An antibody Fv against the SUI1 homolog of Saliceae

This site on the protein translation factor SUI1 homolog from Saliceae mixes hydrophobic side chains with acids, lysines and exposed backbone, spread over helices and their adjoining loops. A binder has to cover the greasy parts while leaving the polar groups a partner or access to water. Every structure and binding outcome here comes from computation, and nothing has been measured.

Target sequence: MSEFDNAIPTAFDPFAEANAEDSGAGTKDYVHVRVQQRNGRKSLTTVQGLKKDYSYNKILKDLKKEFCCNGTVVQDPELGQVIQLQGDQRKNVSSFLVQAGIVKKENIKIHGF

Starting Fv: VH: EVQLVQSGAEVKKPGASVKVSCKASGYTFTRSAMHWVRQAPGQGLEWMGRIIVILGEANYAQKFQGRVTMTRDTSISTAYMELSRLRSDDTAVYYCARNTMGYWGQGTLVTVSS VL: QSVLTQPPSVSEAPRQRVTISCSGSSSNFKNYDVHWYQQLPGKAPKLLIYYNSQRPAGVSDRFSGSKSGTSASLAISGLQSEDEADYYCAADDENSPSQVFGGGTKLTVL

Predicted structure:
């Protein structure tokens, strides 16, 4: 059973916001960490752009354990695998990804609010 | 208190291999990548590679590609670096360092001589 | 890019200030973070500055780092005899998870 089966549409699209902010991106592939507000529910943190050959499930398992939060991996037809964490975990997940060596600090973009 | 304790000094002949261990304590081993850096006598620091501990995936400096293997055993919080086909110019102190290289092991002297 | 240039040595009198430079040959150097290490004789390297200007806990505020354009600098104020050491800068390689070290700078306190 997915902890996110009851996803509710939001007033804004975090991926549309990220596209606008990233319109001038150079030759680097970025990892995008975003927060999405949901009506009547906790915020949702998304992580997009991790290398395809990495085990997202191993990464998610440690994230859930470290931050005591619910989470899942969803498959997006255009973006590939996306990690979703319940709550605003942007600082926590960004620190973890950098410390673990999964993403360089300069290749991670944290989007607001 | 974070500690990285490395295996002892080794003397090897040219053509042999060496495997240096680095036991981590004081933190969650899988949360940080592990780097390996060496220093020949009287020389500067030379980055050899890094392992993403949680994934077990490593990346190596091109100079060492094909001769170095970096592994870990998460059940005993230990990282390993193995360097094969040793030459005399591989004589160096070998260090492990936790990402972002704020914590270093004590170093392991590897001497390669006939 | 895969080369970081440091002066081989610098010297300065006690209680004075010294600056150690680190310059990159790659046009992308401005986009990468620089870290600084102190190595005392016979010891493992010690992190002094990370991500250009941040100090780890336990490192004196006499040490500071900065970066602009294609150059980074480590500054040491109030020089003491125990500051005599080798100092290394390190930065990311252009297109990989690789790291590169500068050649090192020997600091002498006269």
């Amino acid at each position: 059973m997915s902890e996110f089966d009851n996803a509710i549409p939001t007033a804004f699209d975090p991926f549309a916001e990220a596209n606008a902010e990233d319109s001038g991106a150079g030759t680097k592939d970025y990892v995008h960490v975003r927060v999405q507000q949901r009506n009547g529910r906790k915020s949702l943190t998304t992580v997009q752009g991790l290398k395809k050959d990495y085990s997202y499930n191993k990464i998610l398992k440690d994230l859930k354990k470290e931050f005591c939060c619910n989470g899942t991996v969803v498959q997006d037809p255009e973006l590939g695998q996306v990690i979703q964490l319940q709550g605003d975990q942007r600082k926590n997940v960004s620190s973890f990804l950098v410390q673990a060596g999964i993403v360089k600090k300069e290749n991670i973009k944290i989007h607001g609010f | 208190e974070v500690q990285l304790v490395q295996s002892g000094a080794e003397v090897k002949k040219p053509g042999a291999s060496v495997k240096v261990s680095c036991k981590a304590s004081g933190y969650t081993f899988t949360r940080s990548a592990m780097h390996w850096v060496r220093q020949a006598p009287g020389q500067g620091l030379e980055w050899m590679g890094r392992i993403i501990v949680i994934l077990g995936e490593a990346n190596y400096a091109q100079k060492f590609q094909g001769r170095v293997t970096m592994t870990r055993d998460t059940s005993i919080s230990t990282a390993y670096m193995e360097l094969s086909r040793l030459r005399s110019d591989d004589t160096a102190v070998y260090y492990c360092a936790r990402n972002t290289m704020g914590y270093w092991g004590q170093g392991t002297l590897v001497t390669v001589s006939s | 890019q895969s080369v970081l240039t440091q002066p081989p040595s610098v010297s300065e009198a006690p209680r004075q200030r010294v600056t150690i430079s680190c310059s990159g040959s790659s046009s992308n150097f401005k986009n990468y973070d620089v870290h600084w290490y102190q190595q005392l004789p016979g010891k493992a390297p010690k992190l002094l500055i990370y991500y250009n200007s941040q100090r780890p806990a336990g490192v004196s505020d006499r040490f500071s780092g900065s970066k602009s354009g294609t150059s980074a600098s480590l500054a040491i104020s109030g020089l003491q005899s125990e500051d005599e050491a080798d100092y290394y800068c390190a930065a990311d390689d252009e297109n990989s998870p690789s790291q590169v070290f500068g050649g090192g700078t020997k600091l002498t306190v006269l």

The prefixes H: and L: mark the antibody's heavy and light chains, numbered sequentially, and target residues carry no prefix. At the start, CDR-H1 lies against Asp62, Glu66, Phe96 and Gln99, CDR-H2 covers Tyr54, Ile59 and Ile102, and the light chain meets the loop from Lys104 to Glu106.

Round 1 changes H:Arg31 to Asp and H:Leu55 to Glu. The arginine packs against Phe96 and forms a salt bridge with Glu66, while the leucine rests on Tyr54, Lys58 and Ile59. The variant is predicted to bind much more weakly and is dropped. It has no reliable pose, but an acid facing Glu66 and another on a hydrophobic patch are both plausible liabilities.

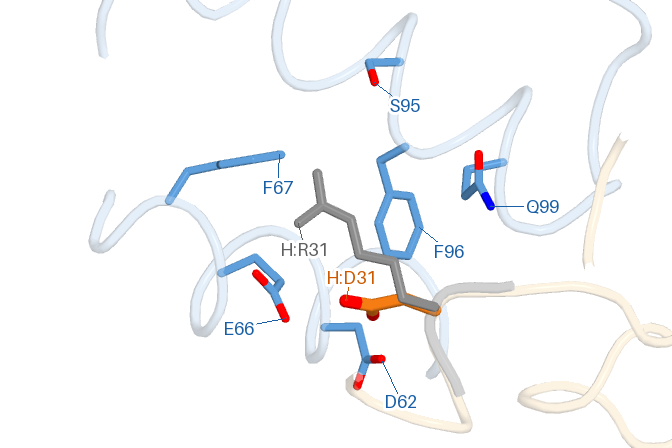
H:Arg31 to Asp, overlaid on the earlier pose near Glu66 and Phe96, with the old side chain gray, the new one orange and target residues blue. Only one of the repeated predictions is pictured each time, with dashes for its possible hydrogen bonds; the text counts only contacts that most of the models share.

Round 2 takes L:Tyr51, which lies against Lys105, to Leu. Predicted binding is weaker, so the tyrosine stays. Leucine only grazes Lys105, suggesting that a flat ring supports the lysine's long methylene chain better.

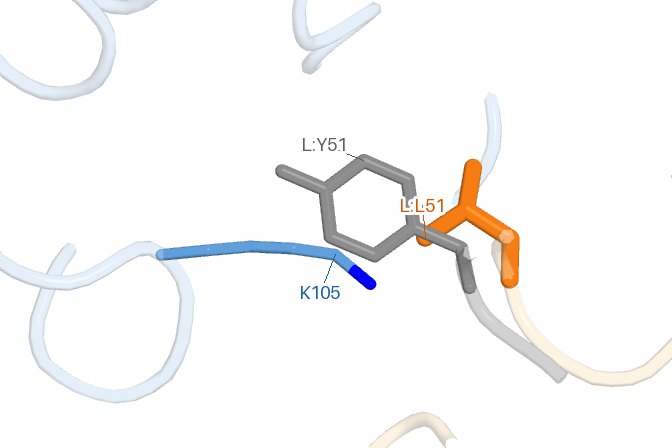
L:Tyr51 to Leu beside Lys105.

In round 3 the edit is H:Ser32 to Phe, at a residue that touches Gln99 and hydrogen bonds to it. This design is predicted to bind much more tightly and becomes the best so far. The ring packs against Gln99, which now hydrogen bonds to H:Arg31. Broader cover of the glutamine probably outweighs the losses, which include the H:Glu57 contact with Tyr54 and a hydrogen bond from the H:Asn99 backbone.

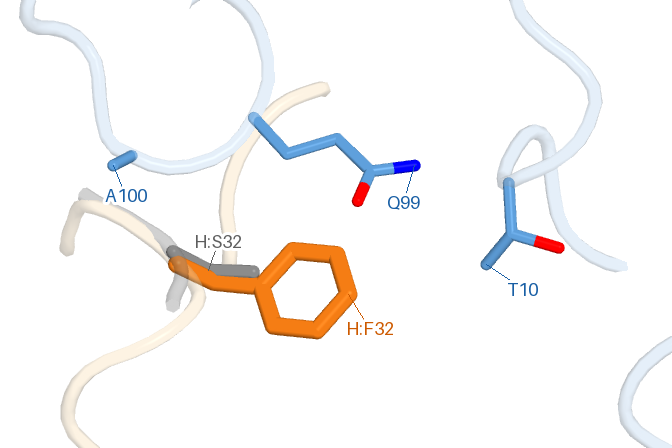
H:Ser32 to Phe with Thr10, Gln99 and Ala100.

Round 4 combines H:Ile54 to Ser, H:Gly102 to Leu and H:Tyr103 to Phe. The isoleucine leans on Lys58 and Asp62, and the other two brush Pro9 and Ile8, respectively. Much weaker binding is predicted, and the set is discarded. Serine hydrogen bonds to Asp62 while H:Thr30 loses its own bond there; the leucine reaches Ile8 and the phenylalanine Met1. The disturbance around Asp62 may be the cost, though no edit is isolated.

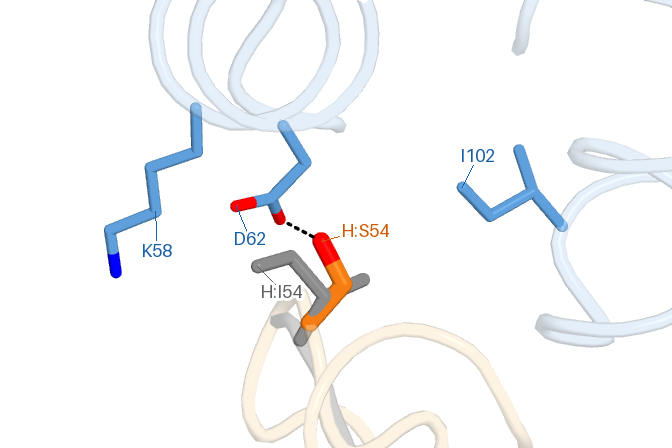
H:Ile54 to Ser among Lys58, Asp62 and Ile102.

Round 5 pairs H:Ala33 to Val with L:Asn31 to Arg. The alanine bonds to Gln99 backbone to backbone, and the asparagine just reaches Glu106. The pair is predicted to bind much more weakly and is not kept. Valine preserves the backbone bond, but the arginine sits near Lys28, H:Ile52 leaves Ile102, and H:Asn99 loses its bond to Val98. Either charge repulsion or the lost contacts could be responsible.

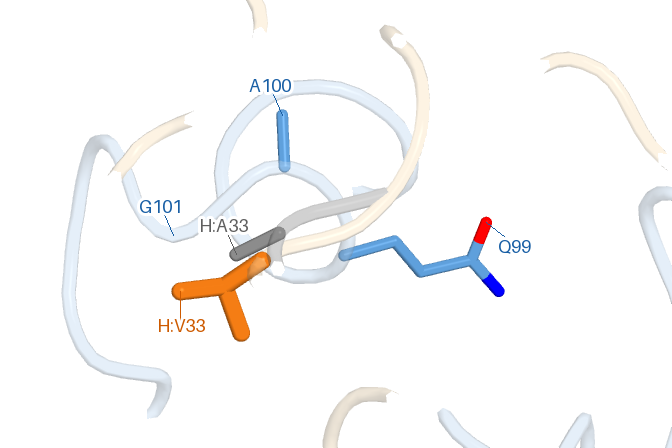
H:Ala33 to Val next to Gln99, Ala100 and Gly101.

Round 6 makes H:Ile54 to Phe, H:Tyr103 to His and L:Tyr51 to Trp. The old residues respectively contact Lys58 and Asp62, skim Ile8, and support Lys105. Modelled binding is much weaker, and the best design so far stands. In a shifted pose, the phenylalanine reaches Ile59, Phe96, Ala100 and Ile102, the tryptophan adds Phe4, and the histidine has no lasting partner. H:Thr30 loses Asp62 and H:Leu55 loses Ile59, so the added bulk may displace better contacts than it makes.

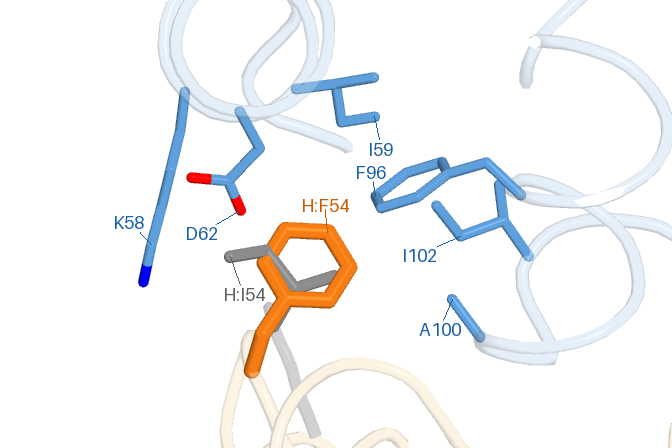
H:Ile54 to Phe with Ile59, Asp62, Phe96 and Ile102.

Round 7 brings H:Ile54 to Val, H:Glu57 to Ile and H:Asn99 to Phe. Beforehand, the isoleucine lies on Lys58 and Asp62, the glutamate hardly meets Tyr54, and the asparagine hydrogen bonds to the backbone of Val98 and Gln99. The result is predicted to bind more tightly, and all three edits carry forward. The pose shifts, with valine on Lys58, the new isoleucine on Tyr54, and phenylalanine over Val98 and Gln99. Added hydrophobic packing likely helps, but the credit belongs to the group.

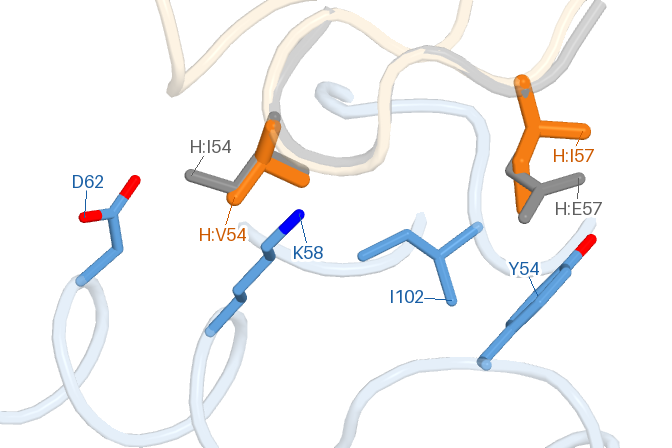
H:Ile54 to Val and H:Glu57 to Ile near Tyr54, Lys58 and Asp62.

Round 8 changes L:Glu94, currently in a salt bridge with Lys28, to Tyr. Predicted binding is about the same, and the glutamate is retained. Tyrosine settles against Glu106, apparently trading one contact for another of similar worth.

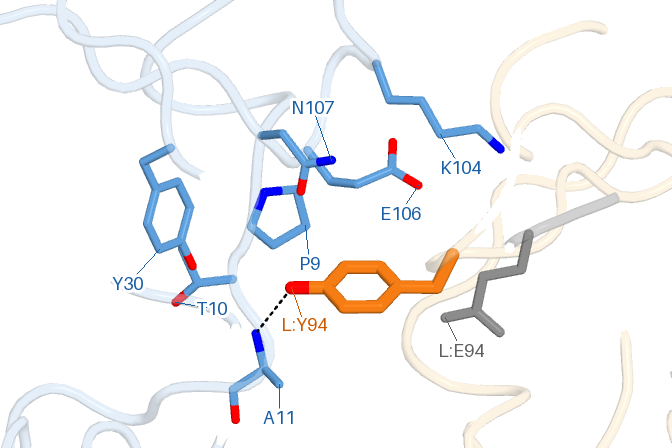
L:Glu94 to Tyr with Lys104, Glu106 and Asn107.

Round 9 tries H:Val54 to Ile, L:Asp92 to Glu and L:Asp93 to Ala. The valine touches Lys58, L:Asp92 sits near the like-charged Glu106, and L:Asp93 bonds to Lys104 through its backbone. The variant is predicted to bind about as tightly and is not adopted. Isoleucine regains Asp62, and glutamate contacts Lys104 while staying near Glu106. Alanine keeps the backbone bond, which appears not to need the acidic side chain.

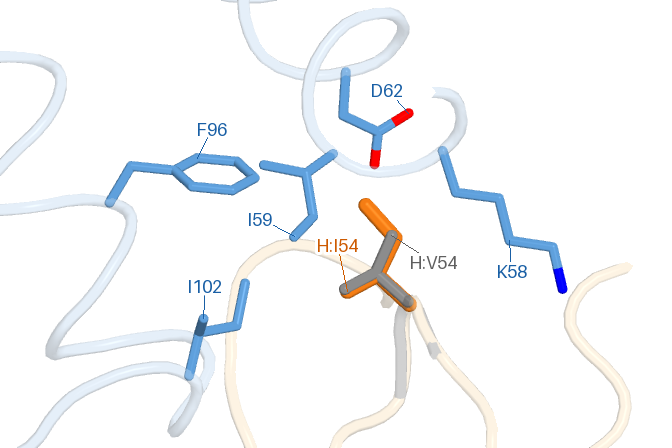
H:Val54 to Ile among Lys58, Ile59 and Asp62.

In round 10, H:Leu55 goes to Val and L:Ser96 to Pro. The leucine covers Tyr54, Ser55 and Ile59, and the serine's backbone bonds to Lys104. This variant is expected to bind much more weakly, so both edits are dropped. Valine holds Tyr54 and Ile59 but loses Ser55, and proline has no stable contact. Shorter reach, the lost bond or a stiffened loop could each contribute, even though H:Ile52 picks up Tyr54.

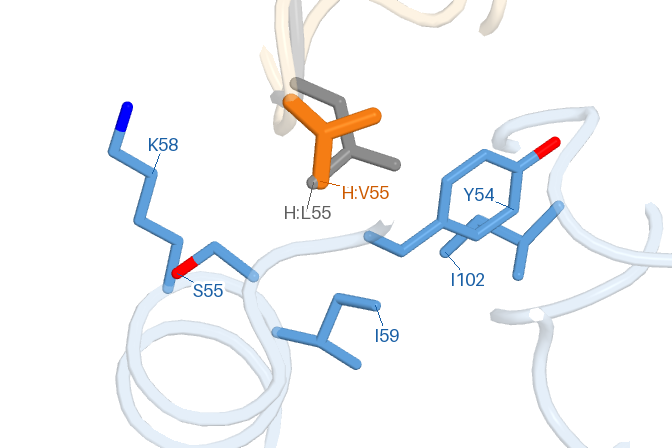
H:Leu55 to Val beside Tyr54, Ser55 and Ile59.

Round 11 joins H:Ala33 to Val with H:Gly102 to Asp. The alanine has its backbone bond to Gln99, and the glycine has no regular partner. Tighter binding is predicted, making this the best design so far. Valine keeps the bond and packs against Ala100 and Gly101, H:Arg31 gains a hydrogen bond to Ser95, and the aspartate stays out of steady contact. The valine's packing is a plausible cause, although an indirect effect of the aspartate cannot be excluded. The same valine was part of the loss in round 5, so its companion edit or the surrounding design seems to matter.

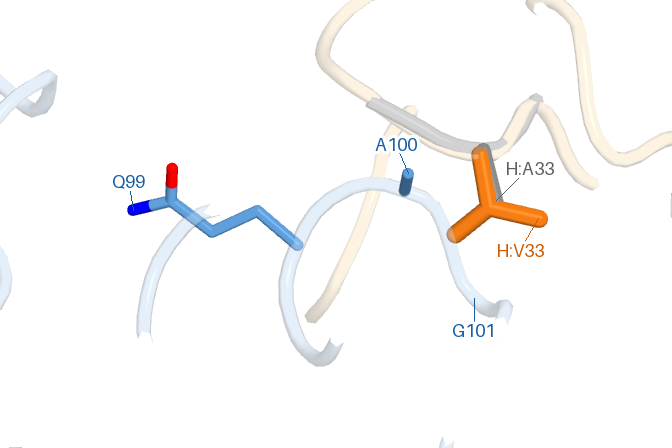
H:Ala33 to Val with Gln99, Ala100 and Gly101.

Round 12 introduces H:Ala58 to Pro, L:Asn31 to Arg and L:Asp92 to Glu. The alanine has no settled contact, and both light-chain residues lie near Glu106. Computed binding is essentially unchanged, and nothing is kept. Proline and arginine do not engage the target. Glutamate forms a salt bridge with Lys104, perhaps too exposed to water to add much.

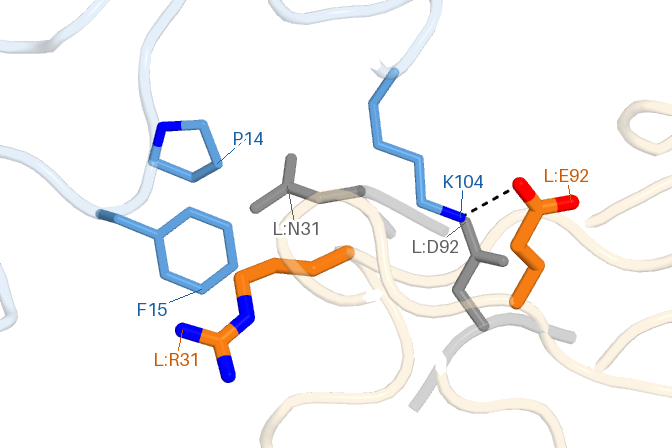
L:Asp92 to Glu and L:Asn31 to Arg with Pro14, Phe15 and Lys104.

Round 13 couples L:Asp92 to Glu, near Glu106, with L:Asn95 to Tyr, at a position without a steady partner. The pair is predicted to bind about equally well and is left behind. This time the glutamate scarcely reaches Lys104, the tyrosine lies on Gly26 and Lys28, and the L:Glu94 backbone bonds to Lys104. The contacts do not explain why these additions bring no gain.

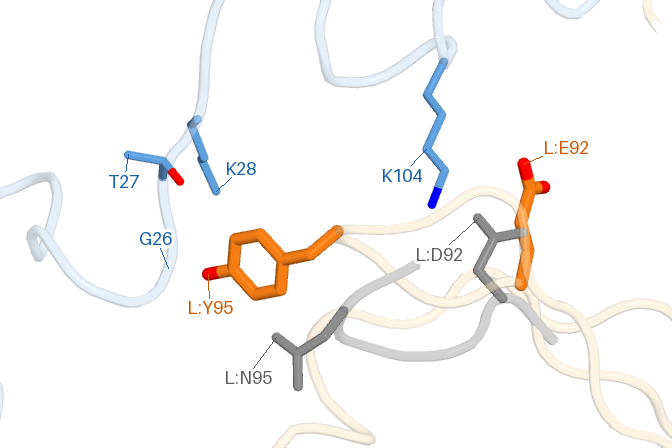
L:Asn95 to Tyr and L:Asp92 to Glu near Gly26, Lys28 and Lys104.

Round 14 tests L:Asn31 to Arg with L:Glu94 to Tyr. The asparagine grazes Glu106, and the glutamate by now has no persistent contact. Predicted binding stays about level, and the best design so far is retained. The pose moves, with tyrosine against Glu106 and its backbone bonded to Asn107, while arginine finds no partner. This edge of the interface seems to accept several arrangements.

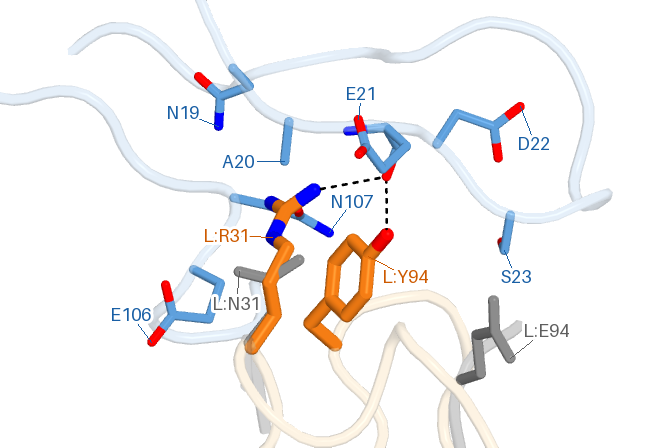
L:Glu94 to Tyr and L:Asn31 to Arg with Glu21, Asp22, Glu106 and Asn107.

Round 15 changes H:Arg31 to Tyr and H:Tyr103 to Gln. The arginine pairs with Glu66, packs against Phe67 and Phe96, and hydrogen bonds to Ser95 and Gln99; H:Tyr103 has no stable contact. The variant is predicted to bind much more weakly and is discarded. The new tyrosine preserves the packing and a backbone bond to Ala100, but loses the salt bridge and the bonds to Ser95 and Gln99. H:Ile52 also leaves Ile102. The missing polar network is the likeliest cause, though the glutamine, itself unengaged, could act indirectly.

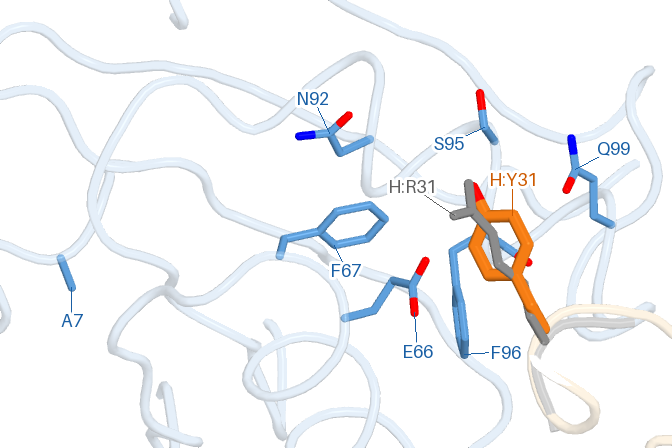
H:Arg31 to Tyr among Glu66, Phe67, Ser95, Phe96 and Gln99.

Round 16 takes L:Ser96, whose backbone bonds to Lys104, to Arg. There is no real change in predicted binding, and the serine stays. Arginine only brushes Lys104, so that bond looks dispensable and is unlikely by itself to explain round 10.

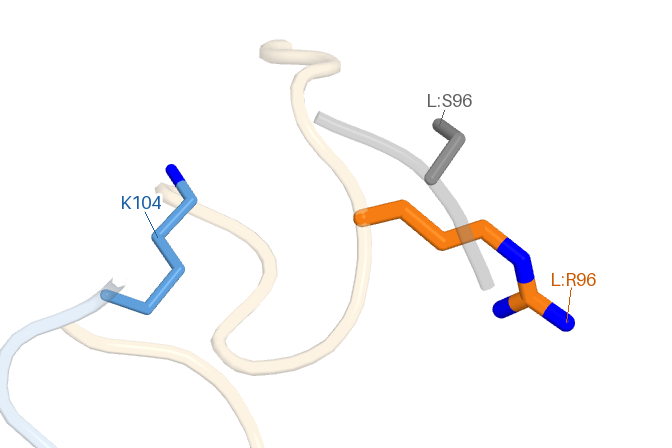
L:Ser96 to Arg beside Lys104.

Round 17 makes H:Val33 to Ser and H:Arg98 to Asp. The valine bonds to the Gln99 backbone and covers Ala100 and Gly101, while the arginine has no consistent target contact. Much weaker binding is predicted, and neither edit is kept. No dependable pose emerges. Serine may give up useful packing, or the charge reversal at the base of CDR-H3 may unsettle that loop.

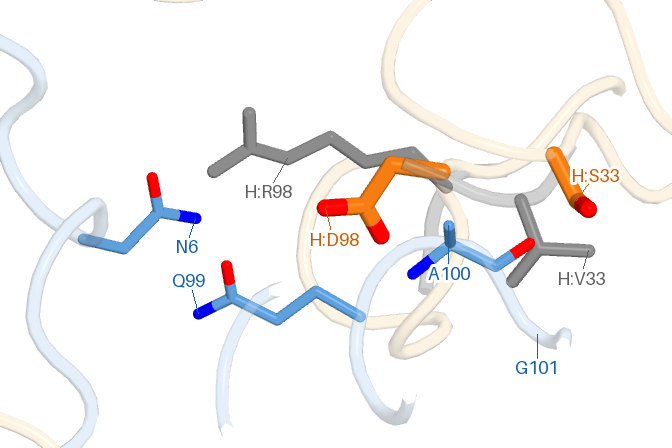
H:Val33 to Ser and H:Arg98 to Asp, overlaid on the earlier pose with Asn6, Gln99, Ala100 and Gly101.

The best design overall comes from round 11 and is predicted to bind much more tightly than the start. It carries H:Ser32 to Phe, H:Ala33 to Val, H:Ile54 to Val, H:Glu57 to Ile, H:Asn99 to Phe and H:Gly102 to Asp, and its interface is modelled with confidence.

Final Fv: VH: EVQLVQSGAEVKKPGASVKVSCKASGYTFTRFVMHWVRQAPGQGLEWMGRIIVVLGIANYAQKFQGRVTMTRDTSISTAYMELSRLRSDDTAVYYCARFTMDYWGQGTLVTVSS VL: QSVLTQPPSVSEAPRQRVTISCSGSSSNFKNYDVHWYQQLPGKAPKLLIYYNSQRPAGVSDRFSGSKSGTSASLAISGLQSEDEADYYCAADDENSPSQVFGGGTKLTVL

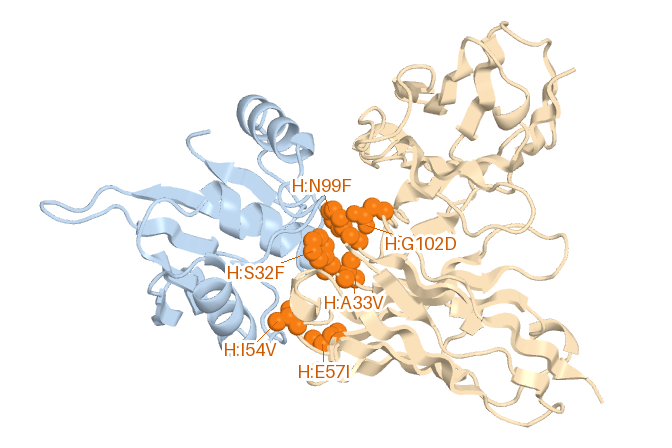
The final complex, with the target pale blue, the binder pale orange and side chains that differ from the start as orange spheres.

The predictions favor a heavy chain that encloses the helix end around Gln99. An aromatic ring at H:32 has the clearest support, since that edit is tested alone. Phenylalanine at H:99 and valine at H:33 extend the packing, though each arrives with other edits. Arginine suits H:31, where it can lie against Phe67 and Phe96 while satisfying Glu66, Ser95 and Gln99. In CDR-H2 the preference is aliphatic: isoleucine at H:52 and H:57, valine or isoleucine at H:54, and leucine at H:55, with the nearby bond from H:Thr30 to Asp62 intact.

On the light chain, the predictions prefer tyrosine to leucine at L:51 against Lys105, while extra CDR-L3 contacts bring no clear benefit. The choices to avoid, all inferred from combined edits, are replacing H:Arg31, putting serine or a bulky ring at H:54, charging or shortening H:Leu55, placing proline at L:96, and pairing serine at H:33 with an acid at H:98.